# Editing a nanobody against an Acidianus dehydrogenase

This site on an Acidianus dehydrogenase posed a problem of mixed chemistry. Acidic and basic side chains lay close together on its helices, beside tyrosines and a partly hydrophobic loop, so a binder residue that complemented one neighbour could conflict with the next. All structures and binding effects described here were computed, and none was measured in a laboratory.

Target sequence: MISVETELRYYIYDFFGDLFIYNYDENDYNLLLDKMEKLSQVKEFRELVNINDIQEIFKKIERKDYLIEFSTLFLSGNSNLIPIESKRLYSLQGEKVAIFKKNDIIRFYRSRKLALAMSFFQPEADHIASIMAFMSYLVSEENKKRRSGLDPFSIITDERNFFTSHVYNWIPEWAKEVIADKRSFIYKLVCQRLLNFLQVEKDYLGV

Starting nanobody: EVQLVESGGGLVQAGGSLRLSCVASGIIVYDNRLAWYRQPPGNERDWVATIYRLLVSYADSVKGRFTVSRDNAKNTLYLQMNSLEPEDTATYYCWDDNSKIWGQGTLVTVSS

Computed backbone of the complex, before any changes:
Amino acid sequence: MISVETELRYYIYDFFGDLFIYNYDENDYNLLLDKMEKLSQVKEFRELVNINDIQEIFKKIERKDYLIEFSTLFLSGNSNLIPIESKRLYSLQGEKVAIFKKNDIIRFYRSRKLALAMSFFQPEADHIASIMAFMSYLVSEENKKRRSGLDPFSIITDERNFFTSHVYNWIPEWAKEVIADKRSFIYKLVCQRLLNFLQVEKDYLGV
Amino acid sequence: EVQLVESGGGLVQAGGSLRLSCVASGIIVYDNRLAWYRQPPGNERDWVATIYRLLVSYADSVKGRFTVSRDNAKNTLYLQMNSLEPEDTATYYCWDDNSKIWGQGTLVTVSS
């Protein structure tokens, strides 16, 4: 029996992962909009993530506005908001910690026999989009175990450890910086909703 | 209606390369957990690779030789197979884990 909460968590990680991929191509941008429309019809998703507010911003902007803000905040060489764990930790805690954490995230992926796929937007292993994709994968594996009547505890243990070590250790403070940045309009709201979700998820995982 | 249509199979010499395609309709390739499986003659279907968003995994027997990729604009999944061996001879199937739908398969024969 799969709980509604576990299915909901899967879609939330998946959605935030998509929001932090550079959807440059018009087809990819329209796929993001289509996903927002589908998710906006789910009551529980509306209530926890409040996707309607995010969707309303996207209805008012053009694709070029999205591309400009994303690149300014997250791709520009002058940006201090690039969402890569090792870059944040290097500036805050030094090179040794940054290298250790990057190697640790790769260890998590390898323990599940995962690697990064080849794609046009090729984020680092410790980019927020990659991190969200891995959490989404773990939750999906938990769902599969529960559907099969199998014990999900090893997967839940990985969820807790990965969340503590690679999600909650840096993303909340990074998100607060995005919210505070005056260039942030779309991603101010996105990061406000991300912070709310991460707090709920922390409580859910009991960490 | 979900449909997966594989193509690109054929006869190839050992050491050669082939690229298989799986064109999808009724799903969005990037959003779904998609996999390649293969069925050697007289054997069961064996998992080859899975792709999910930015993440991919491979069976040990193909790691380093096979690469999965996608073209979102064409809604197509690819399997690039290099350094082919006679043991790679099989019918290759595309699988969508979300809808539980198989493609019809494409035959790959690797000769000595």
């Amino acid at each position: 029996m799969i709980s509604v909460e576990t299915e909901l968590r899967y879609y939330i990680y998946d959605f935030f992962g998509d929001l932090f991929i550079y959807n440059y191509d018009e087809n990819d941008y329209n796929l993001l909009l289509d996903k927002m429309e589908k998710l906006s019809q789910v009551k529980e998703f509306r209530e926890l993530v409040n996707i309607n507010d995010i969707q309303e911003i996207f209805k008012k902007i053009e694709r070029k506005d999205y591309l400009i803000e994303f690149s300014t905040l997250f791709l520009s060489g002058n940006s201090n908001l690039i969402p890569i764990e090792s870059k944040r930790l290097y500036s805050l805690q030094g090179e040794k910690v940054a290298i250790f954490k990057k190697n640790d995230i790769i260890r998590f992926y390898r323990s599940r026999k995962l690697a990064l796929a080849m794609s046009f937007f090729q984020p680092e292993a410790d980019h927020i989009a990659s991190i969200m994709a891995f959490m989404s994968y773990l939750v999906s594996e938990e769902n599969k175990k529960r559907r099969s009547g199998l014990d999900p505890f090893s997967i839940i243990t990985d969820e807790r450890n990965f969340f503590t070590s690679h999600v909650y250790n840096w993303i909340p403070e990074w998100a607060k910086e995005v919210i505070a940045d005056k260039r942030s309009f779309i991603y101010k709201l996105v990061c406000q909703r991300l912070l709310n979700f991460l707090q709920v998820e922390k409580d859910y995982l009991g960490v | 209606e979900v449909q997966l249509v594989e193509s690109g199979g054929g006869l190839v010499q050992a050491g050669g390369s082939l690229r298989l395609s799986c064109v999808a309709s009724g799903i969005i390739v990037y959003d779904n957990r998609l996999a390649w499986y293969r069925q050697p003659p007289g054997n069961e279907r064996d998992w080859v690779a899975t792709i999910y968003r930015l993440l991919v995994s491979y069976a040990d027997s193909v790691k380093g030789r096979f690469t999965v990729s996608r073209d979102n604009a064409k809604n197509t999944l690819y399997l690039q197979m290099n350094s082919l061996e006679p043991e790679d001879t099989a019918t290759y199937y595309c699988w969508d884990d979300n809808s539980k739908i198989w493609g019809q398969g494409t035959l790959v024969t690797v000769s000595s």

Residues are numbered sequentially along each chain, without an antibody numbering scheme.

## R53K

Binder R53, in CDR2, formed salt bridges with target D14 and D18, close to the like charge of target K35. For this binder, R53K was predicted to help binding, and the edit was carried forward. Lysine kept both bridges and remained near K35. Its smaller charged group may have fitted this mixed patch better, although the contacts showed no clear cause.

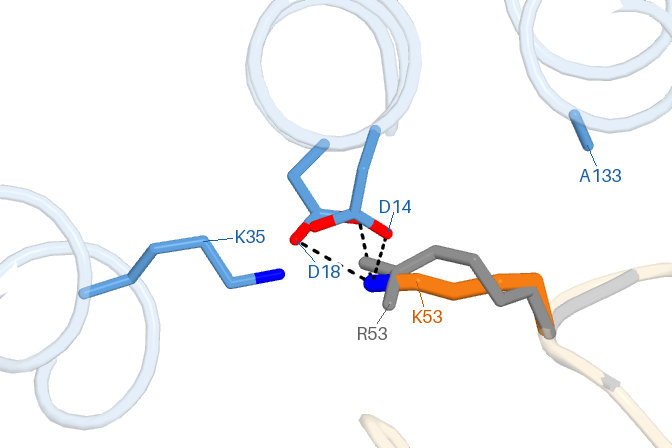
R53K, with the old side chain gray, the new one orange, and target D14, D18, K35 and A133 blue. Throughout, dashed lines are the polar contacts of just the one model drawn; the description keeps to bonds found in a majority of the models.

## R33K+L54I

In CDR1, binder R33 touched target Y137, hydrogen-bonded to S140 and paired with E141 near K144. In CDR2, binder L54 lay against target I21, P123 and A129, with a backbone hydrogen bond to A117. The pair was modelled as affinity-enhancing, and this candidate became the best design so far.

K33 reproduced the arginine's contacts. I54 kept the backbone bond and settled among target L116, Q122, P123 and S130. Isoleucine's shape may have suited that loop, but neither edit was tested alone.

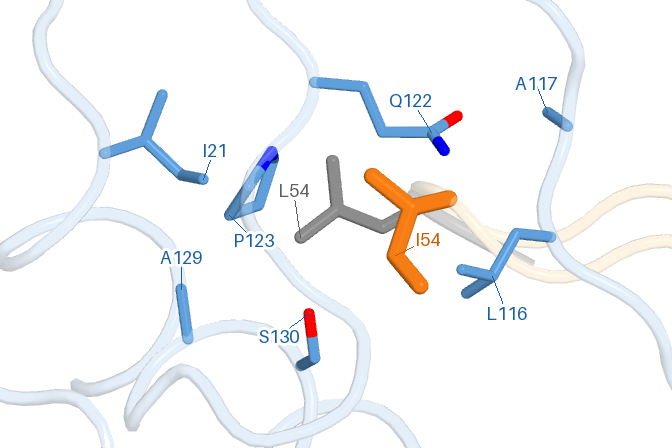
L54I among target I21, L116, A117, Q122, P123, A129 and S130.

## Y52F

Binder Y52, in CDR2, nestled among target Y10, A133, S136 and Y137 and hydrogen-bonded to D14 and S136. The computed verdict on Y52F was that binding worsened, so tyrosine stayed. Phenylalanine still touched target Y10, S136 and Y137 but made neither hydrogen bond, suggesting that the hydroxyl had been useful in this partly polar pocket.

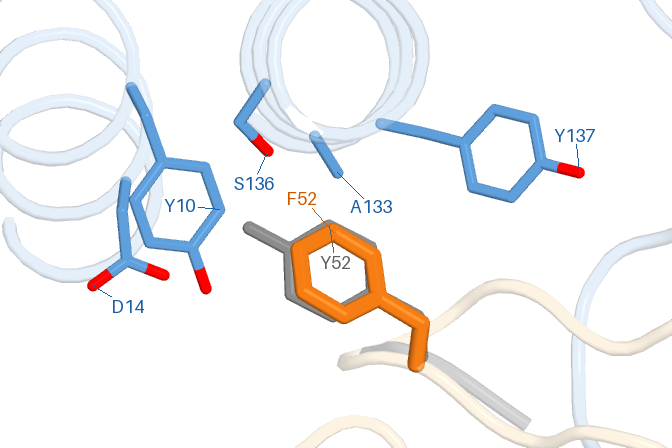
Y52F beside target Y10, D14, A133, S136 and Y137.

## Y52N+L55F

This candidate replaced binder Y52 in that pocket along with L55, a CDR2 residue resting on target Y109, L114 and F134. With both edits introduced, the prediction was essentially no change in binding, and they were not kept. N52 had no lasting target contact, while F55 retained leucine's partners and added target L116 and A133. Broader hydrophobic contact may have offset the lost tyrosine, though L55F was never isolated.

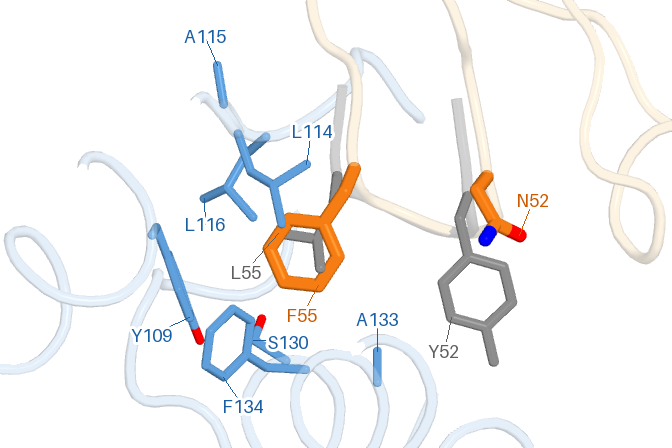
Y52N+L55F with target Y109, L114, L116, A133 and F134.

## D97K

Binder D97, in CDR3, formed a salt bridge with target K144. Relative to the best design so far, D97K made the nanobody a poorer predicted binder and was dropped. K97 found no stable partner, and the pose shifted: binder K33 lost target E141, while framework R70 and N72 reached target residues M118 to F120. Reversing the charge near K144 may have prompted the move.

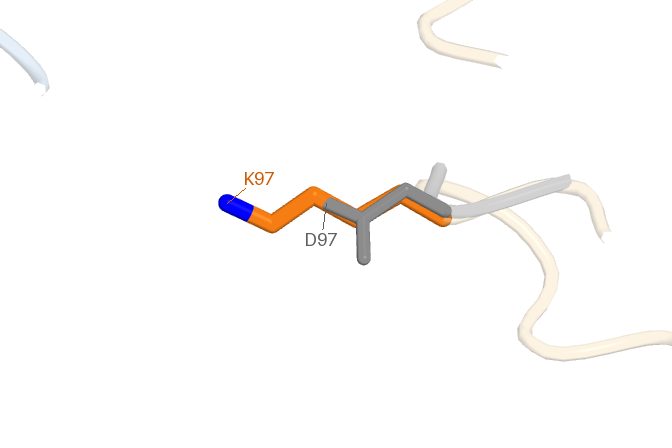
D97K, with the old binder laid onto the new pose and no target residue near enough to draw.

## Y52K+K53D

Binder Y52 hydrogen-bonded to target D14 and S136, while binder K53 bridged target D14 and D18. Y52K+K53D was predicted to hinder binding severely and was discarded. K52 formed a salt bridge with D14 but lost the ring's contacts, and D53 faced both target aspartates. Repulsion between acids probably compounded the loss of the ring.

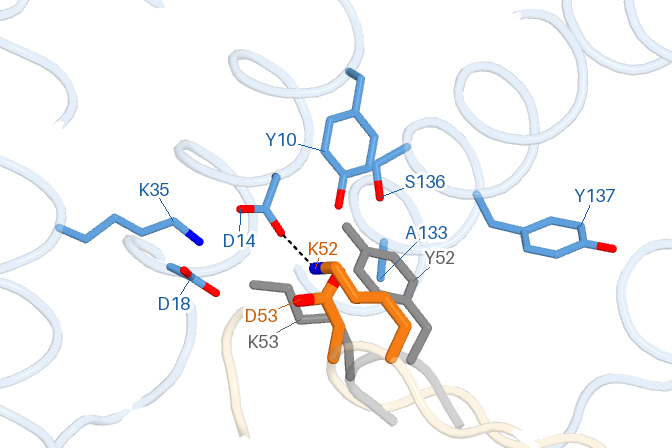
Y52K+K53D near target Y10, D14, D18, K35, S136 and Y137.

## Y30R

Binder Y30, in CDR1, only grazed target D18 and I21. Y30R was computed to be affinity-enhancing and joined the best design so far. Arginine hydrogen-bonded to target N23, formed a salt bridge with D28 and lay along L31. Its long, positive side chain apparently reached partners that tyrosine had left unused. Elsewhere, binder S57 gained a hydrogen bond to the backbone of target K113, and binder N98 met target Y10.

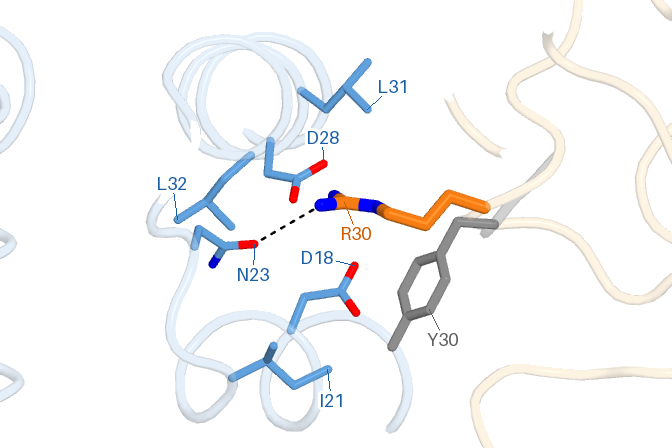
Y30R with target D18, I21, N23, D28, L31 and L32.

## S57E

Besides bonding to the backbone of target K113, binder S57 in CDR2 touched target L114. Predicted binding worsened with S57E, and serine was retained. Glutamate leaned on target K113 and hydrogen-bonded to Y137, but lost both original contacts and formed no salt bridge. A small side chain may have fitted more easily against this loop.

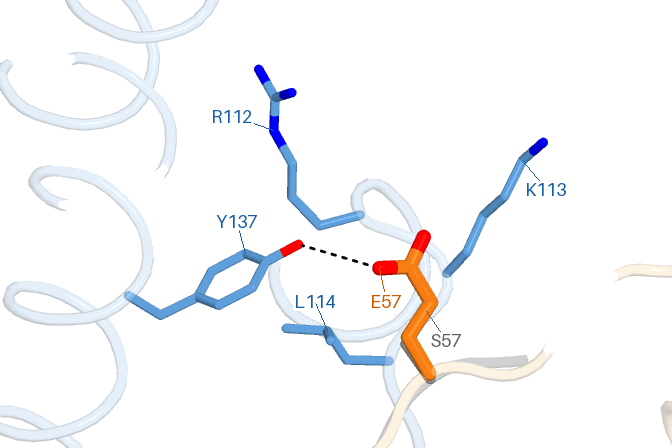
S57E beside target R112, K113, L114 and Y137.

## K100G

Binder K100, in CDR3, rested against target R147 despite their shared positive charge. When K100G was introduced, expected binding was about unchanged, and the edit was not adopted. Glycine made no persistent target contact. Relief from repulsion may have balanced the lost contact, or the position may have mattered little.

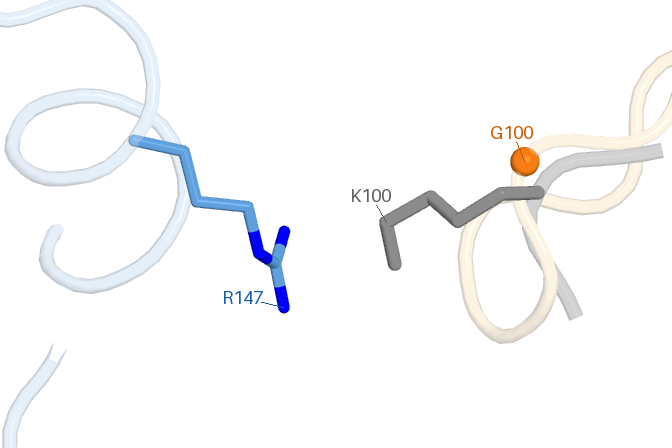
K100G beside target R147.

## K33Q

Binder K33 touched target Y137, bonded to S140 and paired with E141, but also sat near K144. Compared with the best design so far, K33Q gave an equivalent binder in the prediction, so lysine stayed. Glutamine hydrogen-bonded to target S140 and K144. Giving up a salt bridge while turning a repulsion into a hydrogen bond seemed an even trade.

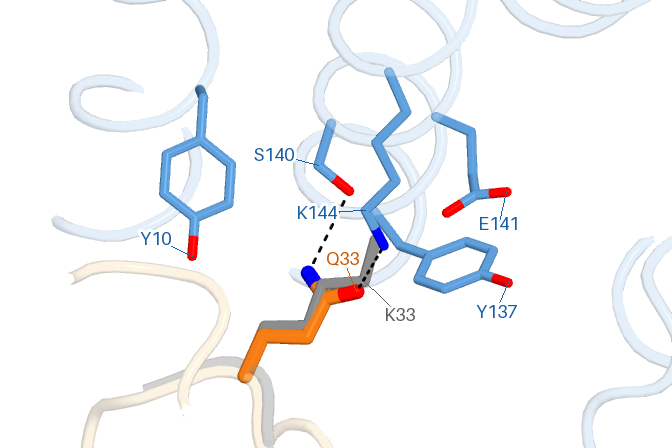
K33Q with target Y10, Y137, S140, E141 and K144.

## Y52R+I54T

Binder Y52 occupied the pocket by target Y10 and Y137, and binder I54 touched target L116, Q122, P123 and S130. Together, Y52R+I54T greatly hindered modelled binding, and neither was kept. R52 bonded to target Y10, D14 and S136 but lost A133 and Y137. T54 hydrogen-bonded to target S130 but lost L116 and Q122. The new polar bonds apparently could not replace the close nonpolar fit.

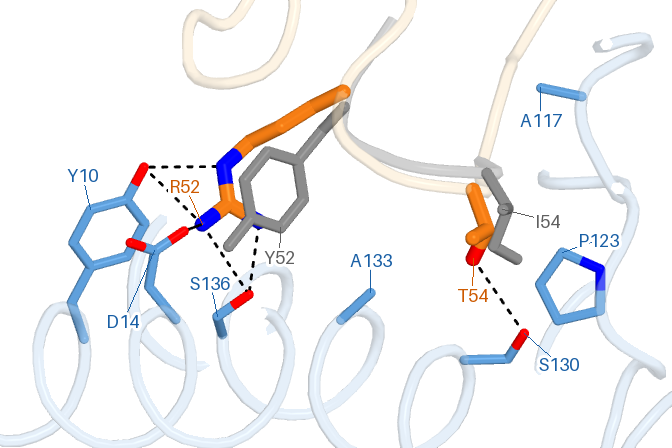
Y52R+I54T with target Y10, D14, A117, P123, S130, A133 and S136.

## Y58E

Binder Y58, in CDR2, made only glancing contact with target K113. Y58E was predicted to be affinity-neutral and was left out. Glutamate formed no durable contact, even with that lysine, which suggested a position at the margin of the interface.

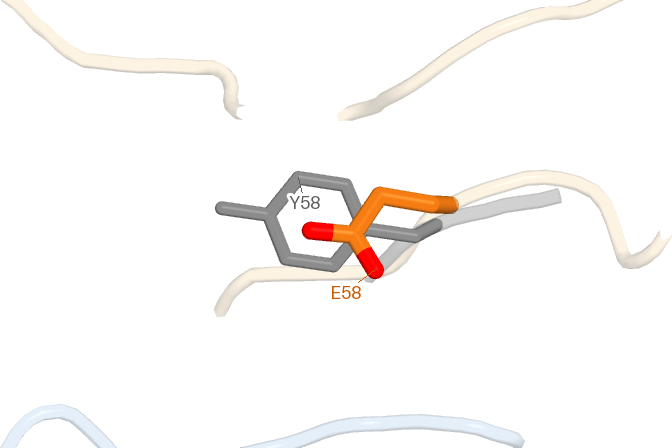
Y58E, with no target residue near enough to draw.

## D97V

In the best design so far, binder D97 now only brushed target K144. The computed verdict on D97V was much worse binding, so aspartate remained. Valine had no consistent target partner, and the contacts did not explain so large a loss. Since lysine had also fared poorly here, aspartate may have supported the shape of CDR3 or a longer-range attraction.

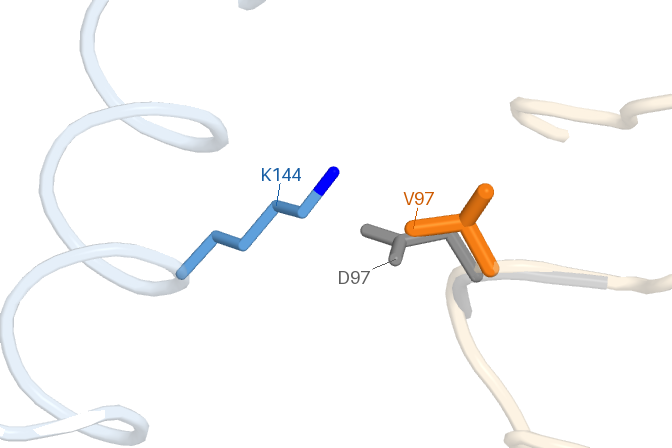
D97V near target K144.

## Y52R+S57R

Binder Y52 bonded to target D14 and S136, while binder S57 lay against target K113 and L114. With arginine at both positions, the prediction was severe impairment, and the candidate was set aside. R52 bonded to target Y10 and D14 but approached the positive K35, which lost its salt bridge to binder D31. R57 touched target K113 and L114 and bonded to the backbone of R112. The missing ring and disturbed charge pairing were plausible causes, though the edits' shares could not be separated.

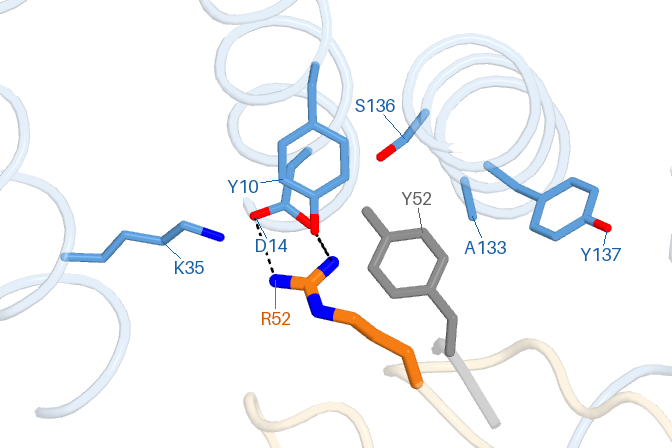
Y52R among target Y10, D14, K35, A133, S136 and Y137.

## Y52M+S57W

This candidate put hydrophobic residues in place of binder Y52 and S57, which had hydrogen-bonded to the target's pocket and loop respectively. Against the best design so far, it was a far poorer predicted binder and went no further. M52 touched only target Y137, and W57 lay against target L114 and Y137. Binder K33 also lost target Y137 and S140. Hydrophobic bulk seemingly did not make up for the lost hydrogen bonds and pocket fit.

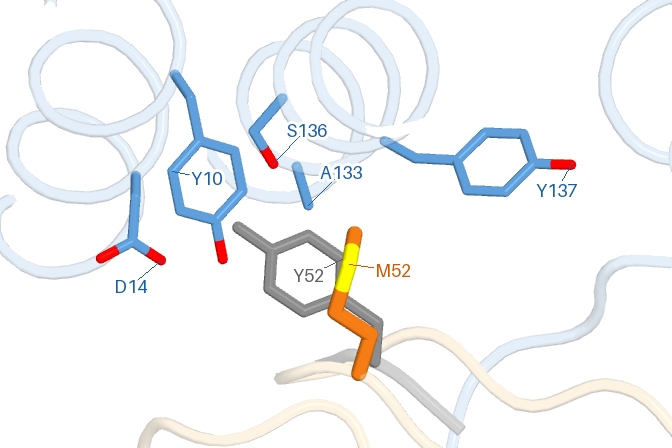
Y52M among target Y10, D14, A133, S136 and Y137.

## Y52H+I54V

Smaller relatives replaced binder Y52, whose reach included target D14 and A133, and binder I54, whose reach included target L116 and Q122. Y52H+I54V was expected to hinder binding and was not retained. H52 kept target Y10, Y137 and the S136 bond but lost D14 and A133. V54 kept target A117, P123 and S130 but lost L116 and Q122. Either side chain may have been too short.

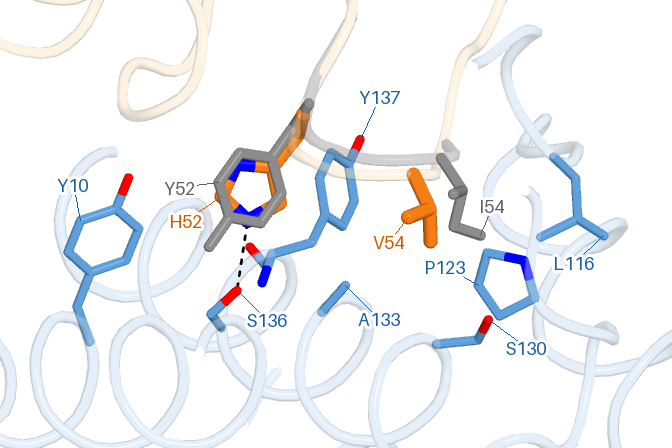
Y52H+I54V with target Y10, L116, P123, S130, S136 and Y137.

## D31R+I54H

Binder D31, in CDR1, paired with target K35 near the like charge of D18, while binder I54 sat against the target loop from L116 to P123. D31R+I54H was modelled as affinity-reducing and was dropped. R31 merely skimmed target D14. H54 gained a hydrogen bond to target S130 but lost L116. The broken salt bridge, the reduced hydrophobic contact or both could have been responsible.

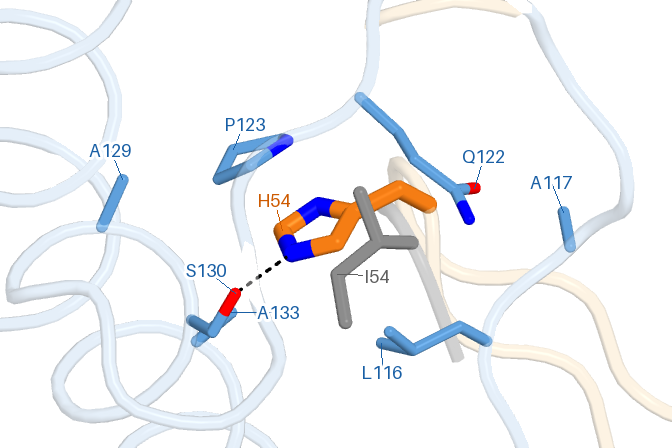
I54H beside target L116, A117, Q122, P123 and S130.

## L55N

Binder L55 sat in a hydrophobic patch formed by target Y109, L114, A133 and F134. Predicted binding worsened sharply with L55N, and leucine stayed. The nanobody could not be placed reliably on the target, so no new contacts could be assigned. Asparagine is close to leucine in size, and burying its polar amide there was probably costly.

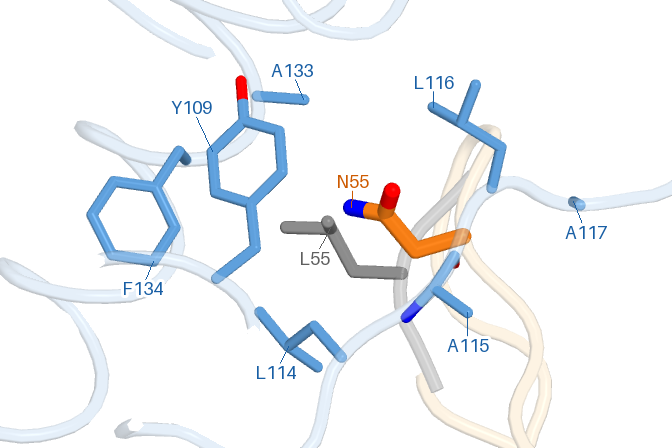
L55N with target Y109, L114, L116, A133 and F134.

## Y30R+R33K+R53K+L54I

The best design overall combined these four edits. It was predicted to bind far better than the starting nanobody, and its interface was modelled with confidence.

Final nanobody: EVQLVESGGGLVQAGGSLRLSCVASGIIVRDNKLAWYRQPPGNERDWVATIYKILVSYADSVKGRFTVSRDNAKNTLYLQMNSLEPEDTATYYCWDDNSKIWGQGTLVTVSS

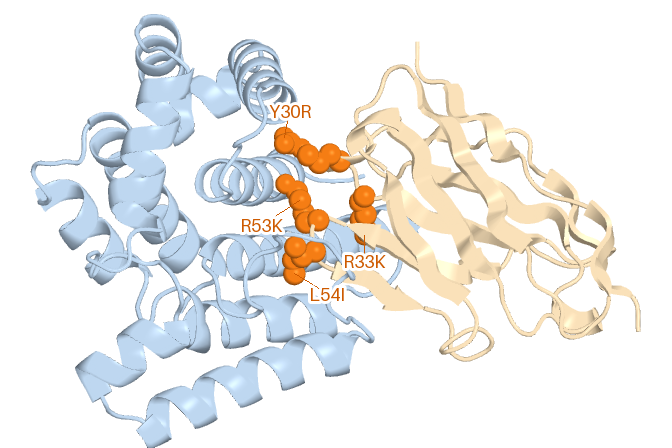
The whole final complex, with the target pale blue, the binder pale orange and the side chains that differ from the start shown as orange spheres.

## What the target wanted from a binder

The predictions favored an interface centred on CDR2. Binder Y52 supplied both an aromatic ring and hydrogen bonds to target D14 and S136, and binder K53 offered a positive charge to target D14 and D18. Hydrophobic side chains suited binder positions 54 and 55, while the backbones of binder I54 and V56 paired with target A117 and A115. Serine was favored at binder position 57.

In CDR1, the predictions favored arginine at position 30, reaching target N23, D28 and L31, and possibly aspartate at 31, opposite target K35. In CDR3, they favored keeping D97 despite its sparse contacts. Binder positions 33, 58 and 100 tolerated the edits tried.

The changes to avoid, by these predictions, were a polar residue at binder position 55, glutamate at 57, loss of D97 and probably an acid at 53. Replacing Y52 was also disfavored: every candidate lacking it had weaker predicted binding, except the one that also carried L55F.